# Mutations in an antibody Fv against a bacterial KTSC domain-containing protein

Target, a bacterial KTSC domain-containing protein: MIEWTDIGGSERIVAEAYDAEAETIYVRFPNGVEYWYAACPPHVWEAFTAQGQSRGKYIADHLNHKPRGRHGG

Starting Fv, numbered sequentially along each chain: VH: QVQLVQSGAEVKKPGASVKVSCKASGYTFTDYFMNWVRQAPGQGLEWMGDIDPESDFIQYDKKFQGRVTMTRDTSISTAYMELSRLRSDDTAVYYCARRPANKPEDGAMDVWGQGTTVTVSS VL: DIQMTQSPSFLSASVGDRVTITCRASQGVQKYFAWYQQKPEKAPKRLIYAISKLQSGVPSRFSGSGSGTEFTLTISSLQPEDFATYYCQQYVEDPKTFGQGTKLEIK

All structures and outcomes here were predicted rather than measured, and real binding may differ.

## Round 1: light-chain Q to W at position 30

With light-chain Q to W at position 30, affinity was predicted to hold steady. In CDR-L1, Q30 had only grazed target A39, whereas the tryptophan lay against target E23, A39 and P41. The wider footprint brought no evident benefit, and the starting design remained the parent.

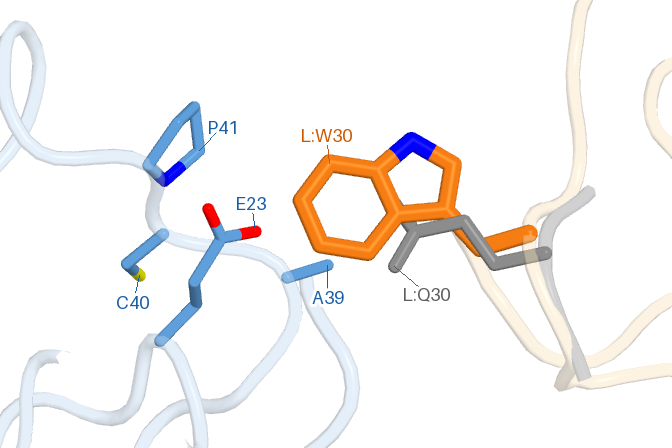
Light-chain Q to W at position 30 beside target E23, A39, C40 and P41, with the old side chain gray, the new one orange and target residues blue. The close-ups each come from a single predicted structure, whose polar contacts are dashed; a bond that most other predictions lack is treated as absent in the text.

## Round 2: heavy-chain D to Y at position 52 and P to F at position 104

This pair was a large predicted loss for binding. Heavy-chain D52 had hydrogen-bonded to target Y35 and formed a salt bridge with target R70, while heavy-chain P104 had rested on target W36. The variant could not be placed reliably and was dropped. Either the missing charge pair or crowding by the new rings could have been responsible.

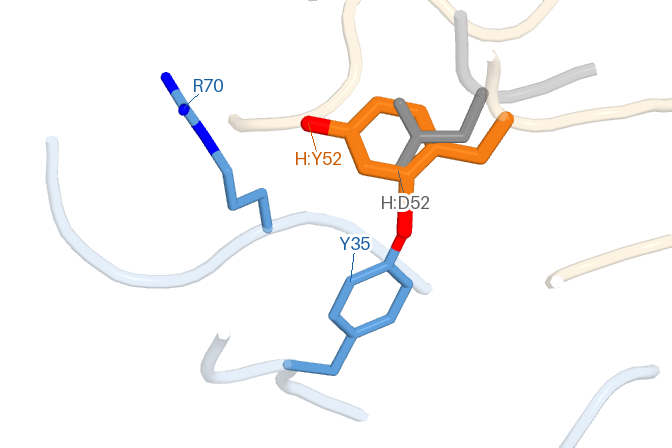
Heavy-chain D to Y at position 52, with target Y35 and R70.

## Round 3: light-chain Q to L at position 30

The computed verdict on this mutation was improved binding. Leucine packed against target A39, which glutamine had scarcely reached. A modest nonpolar side chain plausibly suited the alanine's methyl group, although the contacts did not explain why tryptophan had not helped too. This variant became the parent.

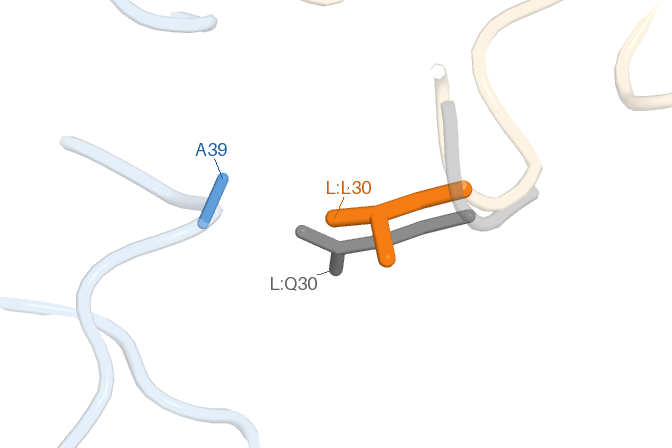
Light-chain Q to L at position 30, with target A39.

## Round 4: heavy-chain N to P at position 102 and light-chain Y to N at position 32

For this variant, predicted binding deteriorated sharply. Heavy-chain N102 had brushed target W36, R70 and G73, and light-chain Y32 had packed against target P67. No dependable pose emerged afterward. Proline may have strained CDR-H3, or asparagine may have been too small and polar to replace the ring. The parent was kept.

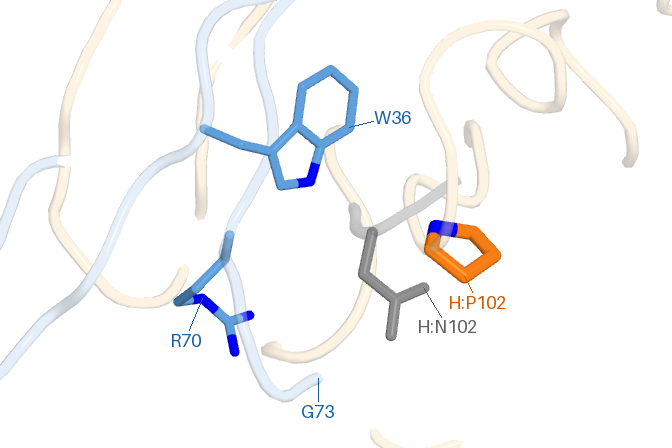
Heavy-chain N to P at position 102, with target W36, R70 and G73.

## Round 5: heavy-chain N to S at position 102

With serine here, affinity was expected to stay about level. Like asparagine, it made only glancing contact with target W36 and R70. Heavy-chain A101 traded packing against target R70 for a backbone hydrogen bond to target W36, and heavy-chain P104 reached target A38. These shifts apparently amounted to little, and the mutation was not retained.

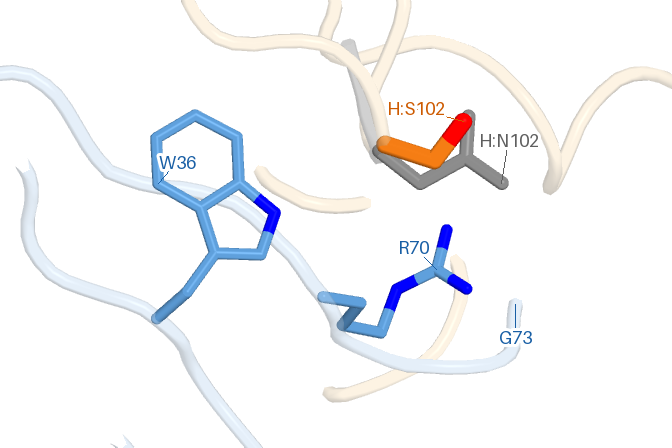
Heavy-chain N to S at position 102, with target W36, R70 and G73.

## Round 6: light-chain Y to A at position 32 and K to T at position 96

Together, these mutations were a major loss for modelled binding. Threonine removed a positive charge near target R68, which in principle could have eased repulsion, but alanine removed the ring that had met target P67. The complex had no trustworthy arrangement, and the parent stood. Suspicion again fell on losing light-chain Y32, though neither double mutant isolated it.

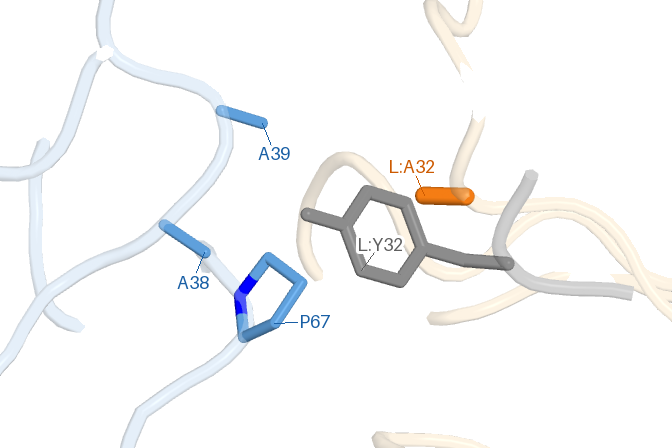
Light-chain Y to A at position 32, with target A38, A39 and P67.

## Round 7: heavy-chain N to F at position 102

The verdict on phenylalanine was improved predicted binding. Where asparagine had made marginal contacts, the ring lay along target R70, H71 and G72. Heavy-chain A101 made the same trade as in round 5, so the added packing seemed the likelier source of the gain. Light-chain E93 lost its packing against target H65, and light-chain D94 its salt bridge to target R68. The variant became the parent.

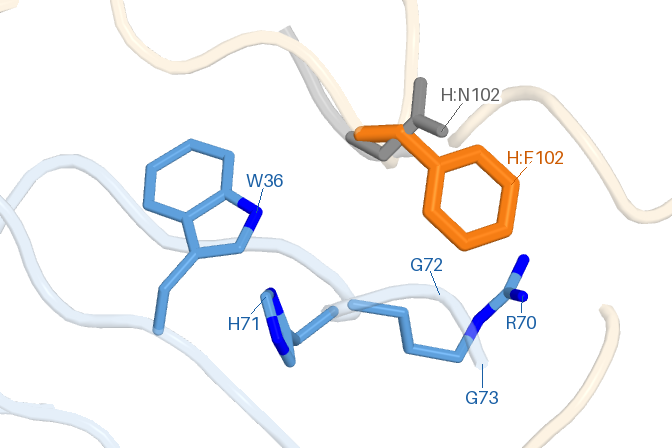
Heavy-chain N to F at position 102, with target W36, R70, H71, G72 and G73.

## Round 8: heavy-chain F to V at position 57

For the valine variant, binding was predicted to weaken. In CDR-H2, F57 had contacted two target aromatics, F29 and Y35, and valine kept only Y35. The shorter side chain probably covered less of this hydrophobic patch, and phenylalanine was retained.

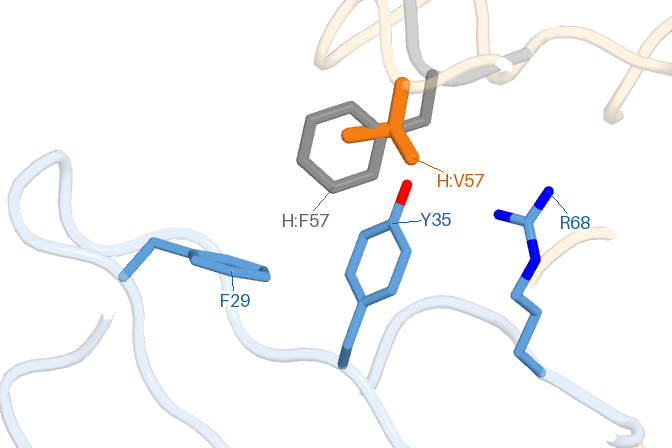
Heavy-chain F to V at position 57, with target F29, Y35 and R68.

## Round 9: heavy-chain K to D at position 103 and light-chain E to S at position 93

This combination was a predicted gain for binding. Light-chain S93 hydrogen-bonded to target H65, which the longer glutamate had only skimmed. Heavy-chain residue 103 stayed at the fringe of target W36 despite its reversed charge, and heavy-chain F102 added packing against target G73. The new hydrogen bond offered a plausible explanation, but neither mutation was tested alone. Both passed into the parent.

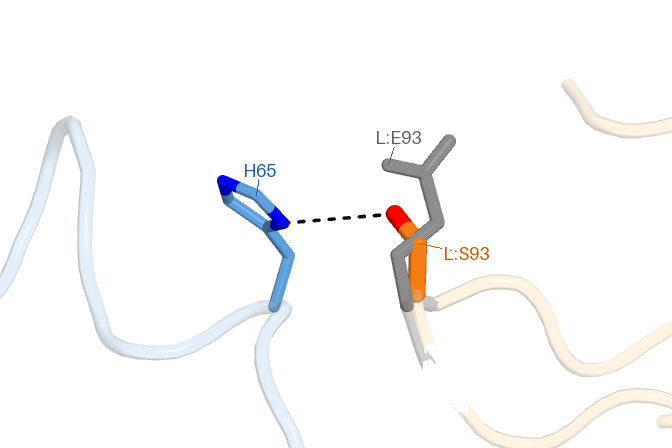
Light-chain E to S at position 93, with target H65.

## Round 10: heavy-chain D to G at position 56 and F to S at position 102

With both mutations, computed affinity held roughly steady. Heavy-chain residue 56 had no lasting target contact in either form. Serine at 102 replaced the ring's packing with a hydrogen bond to the backbone of target R70. Heavy-chain A101 lost its bond to target W36, and light-chain Y32 its packing against target A38. The serine's bond, absent in round 5, may have compensated, or the glycine may have helped indirectly. The parent was unchanged.

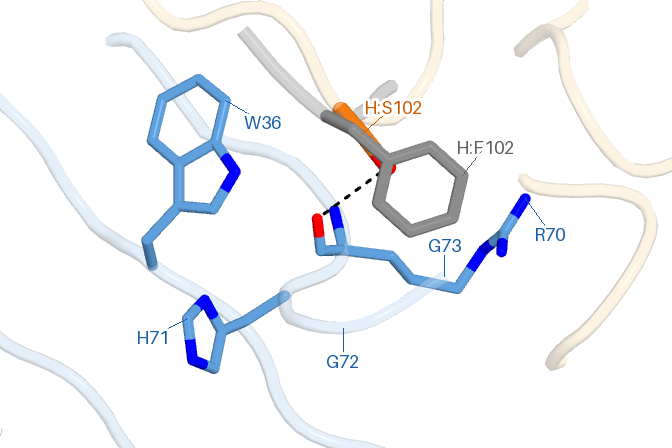
Heavy-chain F to S at position 102, with target W36, R70, H71, G72 and G73.

## Round 11: heavy-chain D to S at position 50 and light-chain S to F at position 93

The modelled verdict on this pair was greatly reduced binding. Heavy-chain S50 could not replace the aspartate's salt bridge to target R68. Heavy-chain Q59 also lost its bond to target N64 and its packing against R68, and heavy-chain A101 its bond to target W36. Light-chain F93 exchanged a hydrogen bond for packing against target H65 and K66, while light-chain V92 reached target P67. The extra packing apparently could not offset the broken polar contacts, and both mutations were discarded.

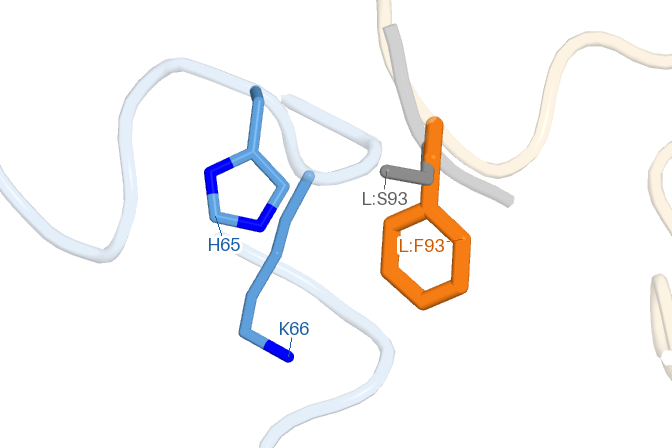
Light-chain S to F at position 93, with target H65 and K66.

## Round 12: heavy-chain R to D at position 99 and F to K at position 102

For this variant, expected binding fell steeply. Heavy-chain R99 had hydrogen-bonded to the backbone of target R68 despite their like charges. Aspartate, though opposite in charge to R68, made no stable contact, perhaps because it was too short and could not donate that bond. Lysine at 102 only brushed the target, and heavy-chain A101 lost its backbone bond to target R70. Heavy-chain F33 and P104 gained packing against target R68 and A38, respectively, but the parent was kept.

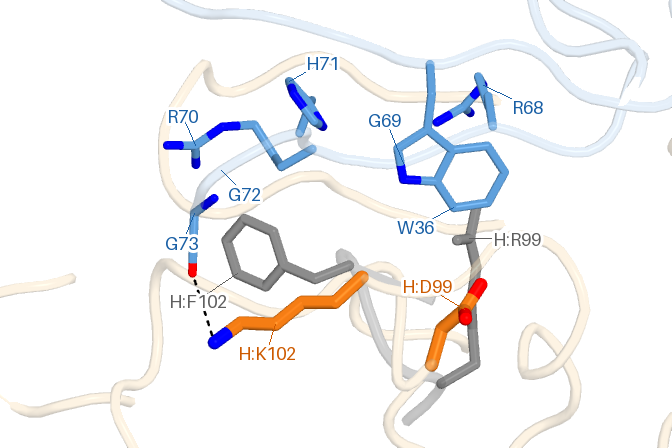
Heavy-chain R to D at position 99 and F to K at position 102, with target W36 and R68 through G73.

## Round 13: light-chain Y to E at position 32

With glutamate here, affinity was predicted to drop markedly. The parent's tyrosine had covered target A38, A39 and P67, and the variant yielded no reliable pose. This single mutation showed that the position mattered by itself. Together with the asparagine and alanine variants, it suggested that these nonpolar loop residues favored a broad ring. Tyrosine stayed.

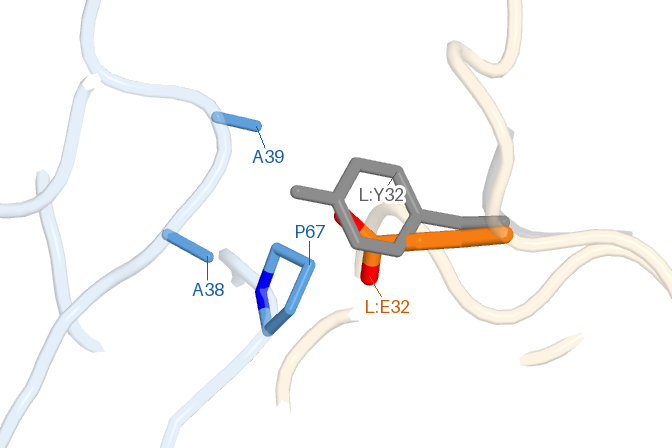
Light-chain Y to E at position 32, laid onto the parent's pose, with target A38, A39 and P67.

## Round 14: heavy-chain F to R at position 33

Arginine was a severe loss for computed binding. In CDR-H1, F33 had rested against the target's strand residues Y35 and G69, and the mutant could not be positioned with confidence. Replacing a flat hydrophobic surface with a positive charge near target R68 was a likely cause. The mutation was dropped.

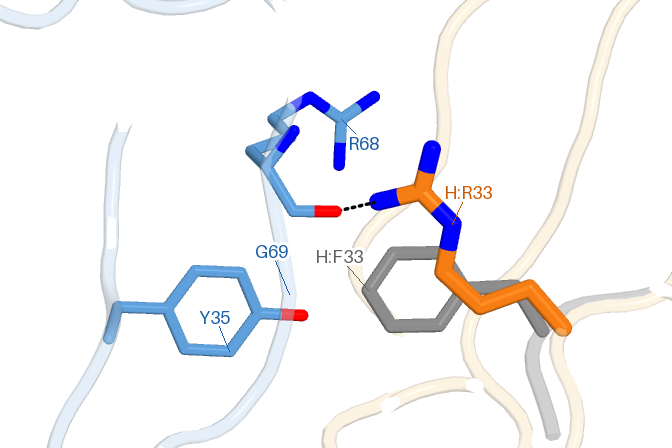
Heavy-chain F to R at position 33, with target Y35, R68 and G69.

## Round 15: heavy-chain R to Q at position 99 and D to I at position 103

The predicted verdict on these mutations was much weaker binding. Glutamine lost the hydrogen bond to the backbone of target R68, while isoleucine, like aspartate, hardly met target W36. Heavy-chain F33 shifted from target Y35 to R68, heavy-chain P104 gained target A38, and light-chain S93 lost its bond to target H65. As in round 12, the arginine's bond seemed to outweigh any repulsion, though a second mutation clouded both results. The parent stood.

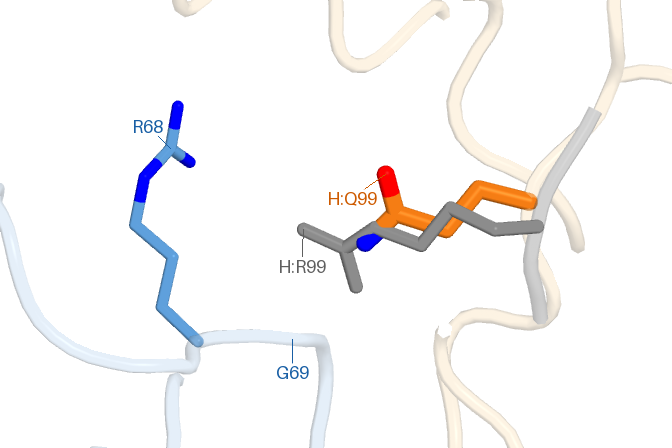
Heavy-chain R to Q at position 99, with target R68 and G69.

## Round 16: heavy-chain A to G at position 108

For the glycine variant, modelled binding persisted essentially unchanged. Neither residue at this CDR-H3 position engaged the target consistently. Light-chain S93 lost its hydrogen bond to target H65 without a clear penalty, which cautioned against crediting round 9 to that bond alone. The mutation was not carried forward.

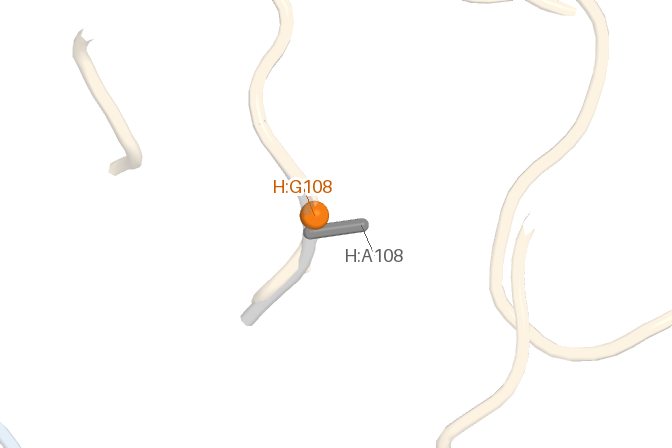
Heavy-chain A to G at position 108, with no target residue close enough to draw.

## The final design and what the target favored

The best design came from round 9: VH: QVQLVQSGAEVKKPGASVKVSCKASGYTFTDYFMNWVRQAPGQGLEWMGDIDPESDFIQYDKKFQGRVTMTRDTSISTAYMELSRLRSDDTAVYYCARRPAFDPEDGAMDVWGQGTTVTVSS VL: DIQMTQSPSFLSASVGDRVTITCRASQGVLKYFAWYQQKPEKAPKRLIYAISKLQSGVPSRFSGSGSGTEFTLTISSLQPEDFATYYCQQYVSDPKTFGQGTKLEIK

It carried light-chain Q to L at position 30 and E to S at position 93, with heavy-chain N to F at position 102 and K to D at position 103. Its predicted binding was far better than that of the starting Fv, and its interface was modelled with moderate confidence.

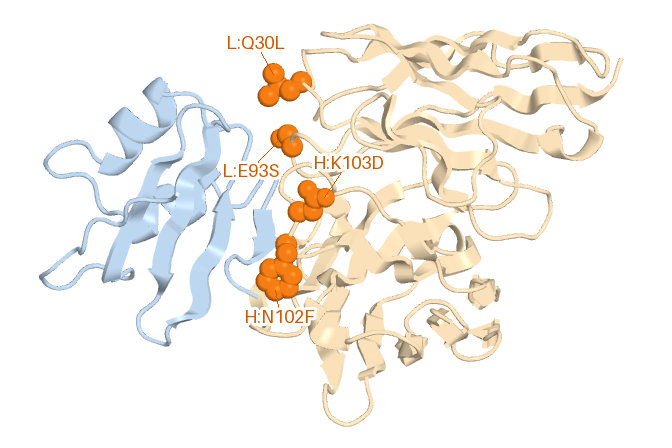
The final complex, with the target pale blue, the binder pale orange and side chains that differ from the start as orange spheres.

The predictions favored aromatic rings over the target's nonpolar surfaces: light-chain Y32 on A38, A39 and P67, heavy-chain F33 on Y35 and G69, and heavy-chain F57 on Y35. They also appeared to favor acidic heavy-chain D50 and D52 opposite target R68 and R70, and the long hydrogen-bond donor heavy-chain R99 at the backbone of target R68, although those three were changed only in pairs. Backbone hydrogen bonds from heavy-chain A101 to target R70 and from light-chain D94 to target H65 accompanied this core.

Around it, the predictions preferred leucine at light-chain 30 and phenylalanine at heavy-chain 102, though serine at 102 did about as well alongside heavy-chain G56. Light-chain S93 and heavy-chain D103 were favored as a pair. The predictions argued against shrinking or charging the core aromatics, removing the acids that met the target's arginines, and replacing heavy-chain R99 on grounds of charge alone. Nor did they reliably reward a bulkier side chain simply for touching more of the target.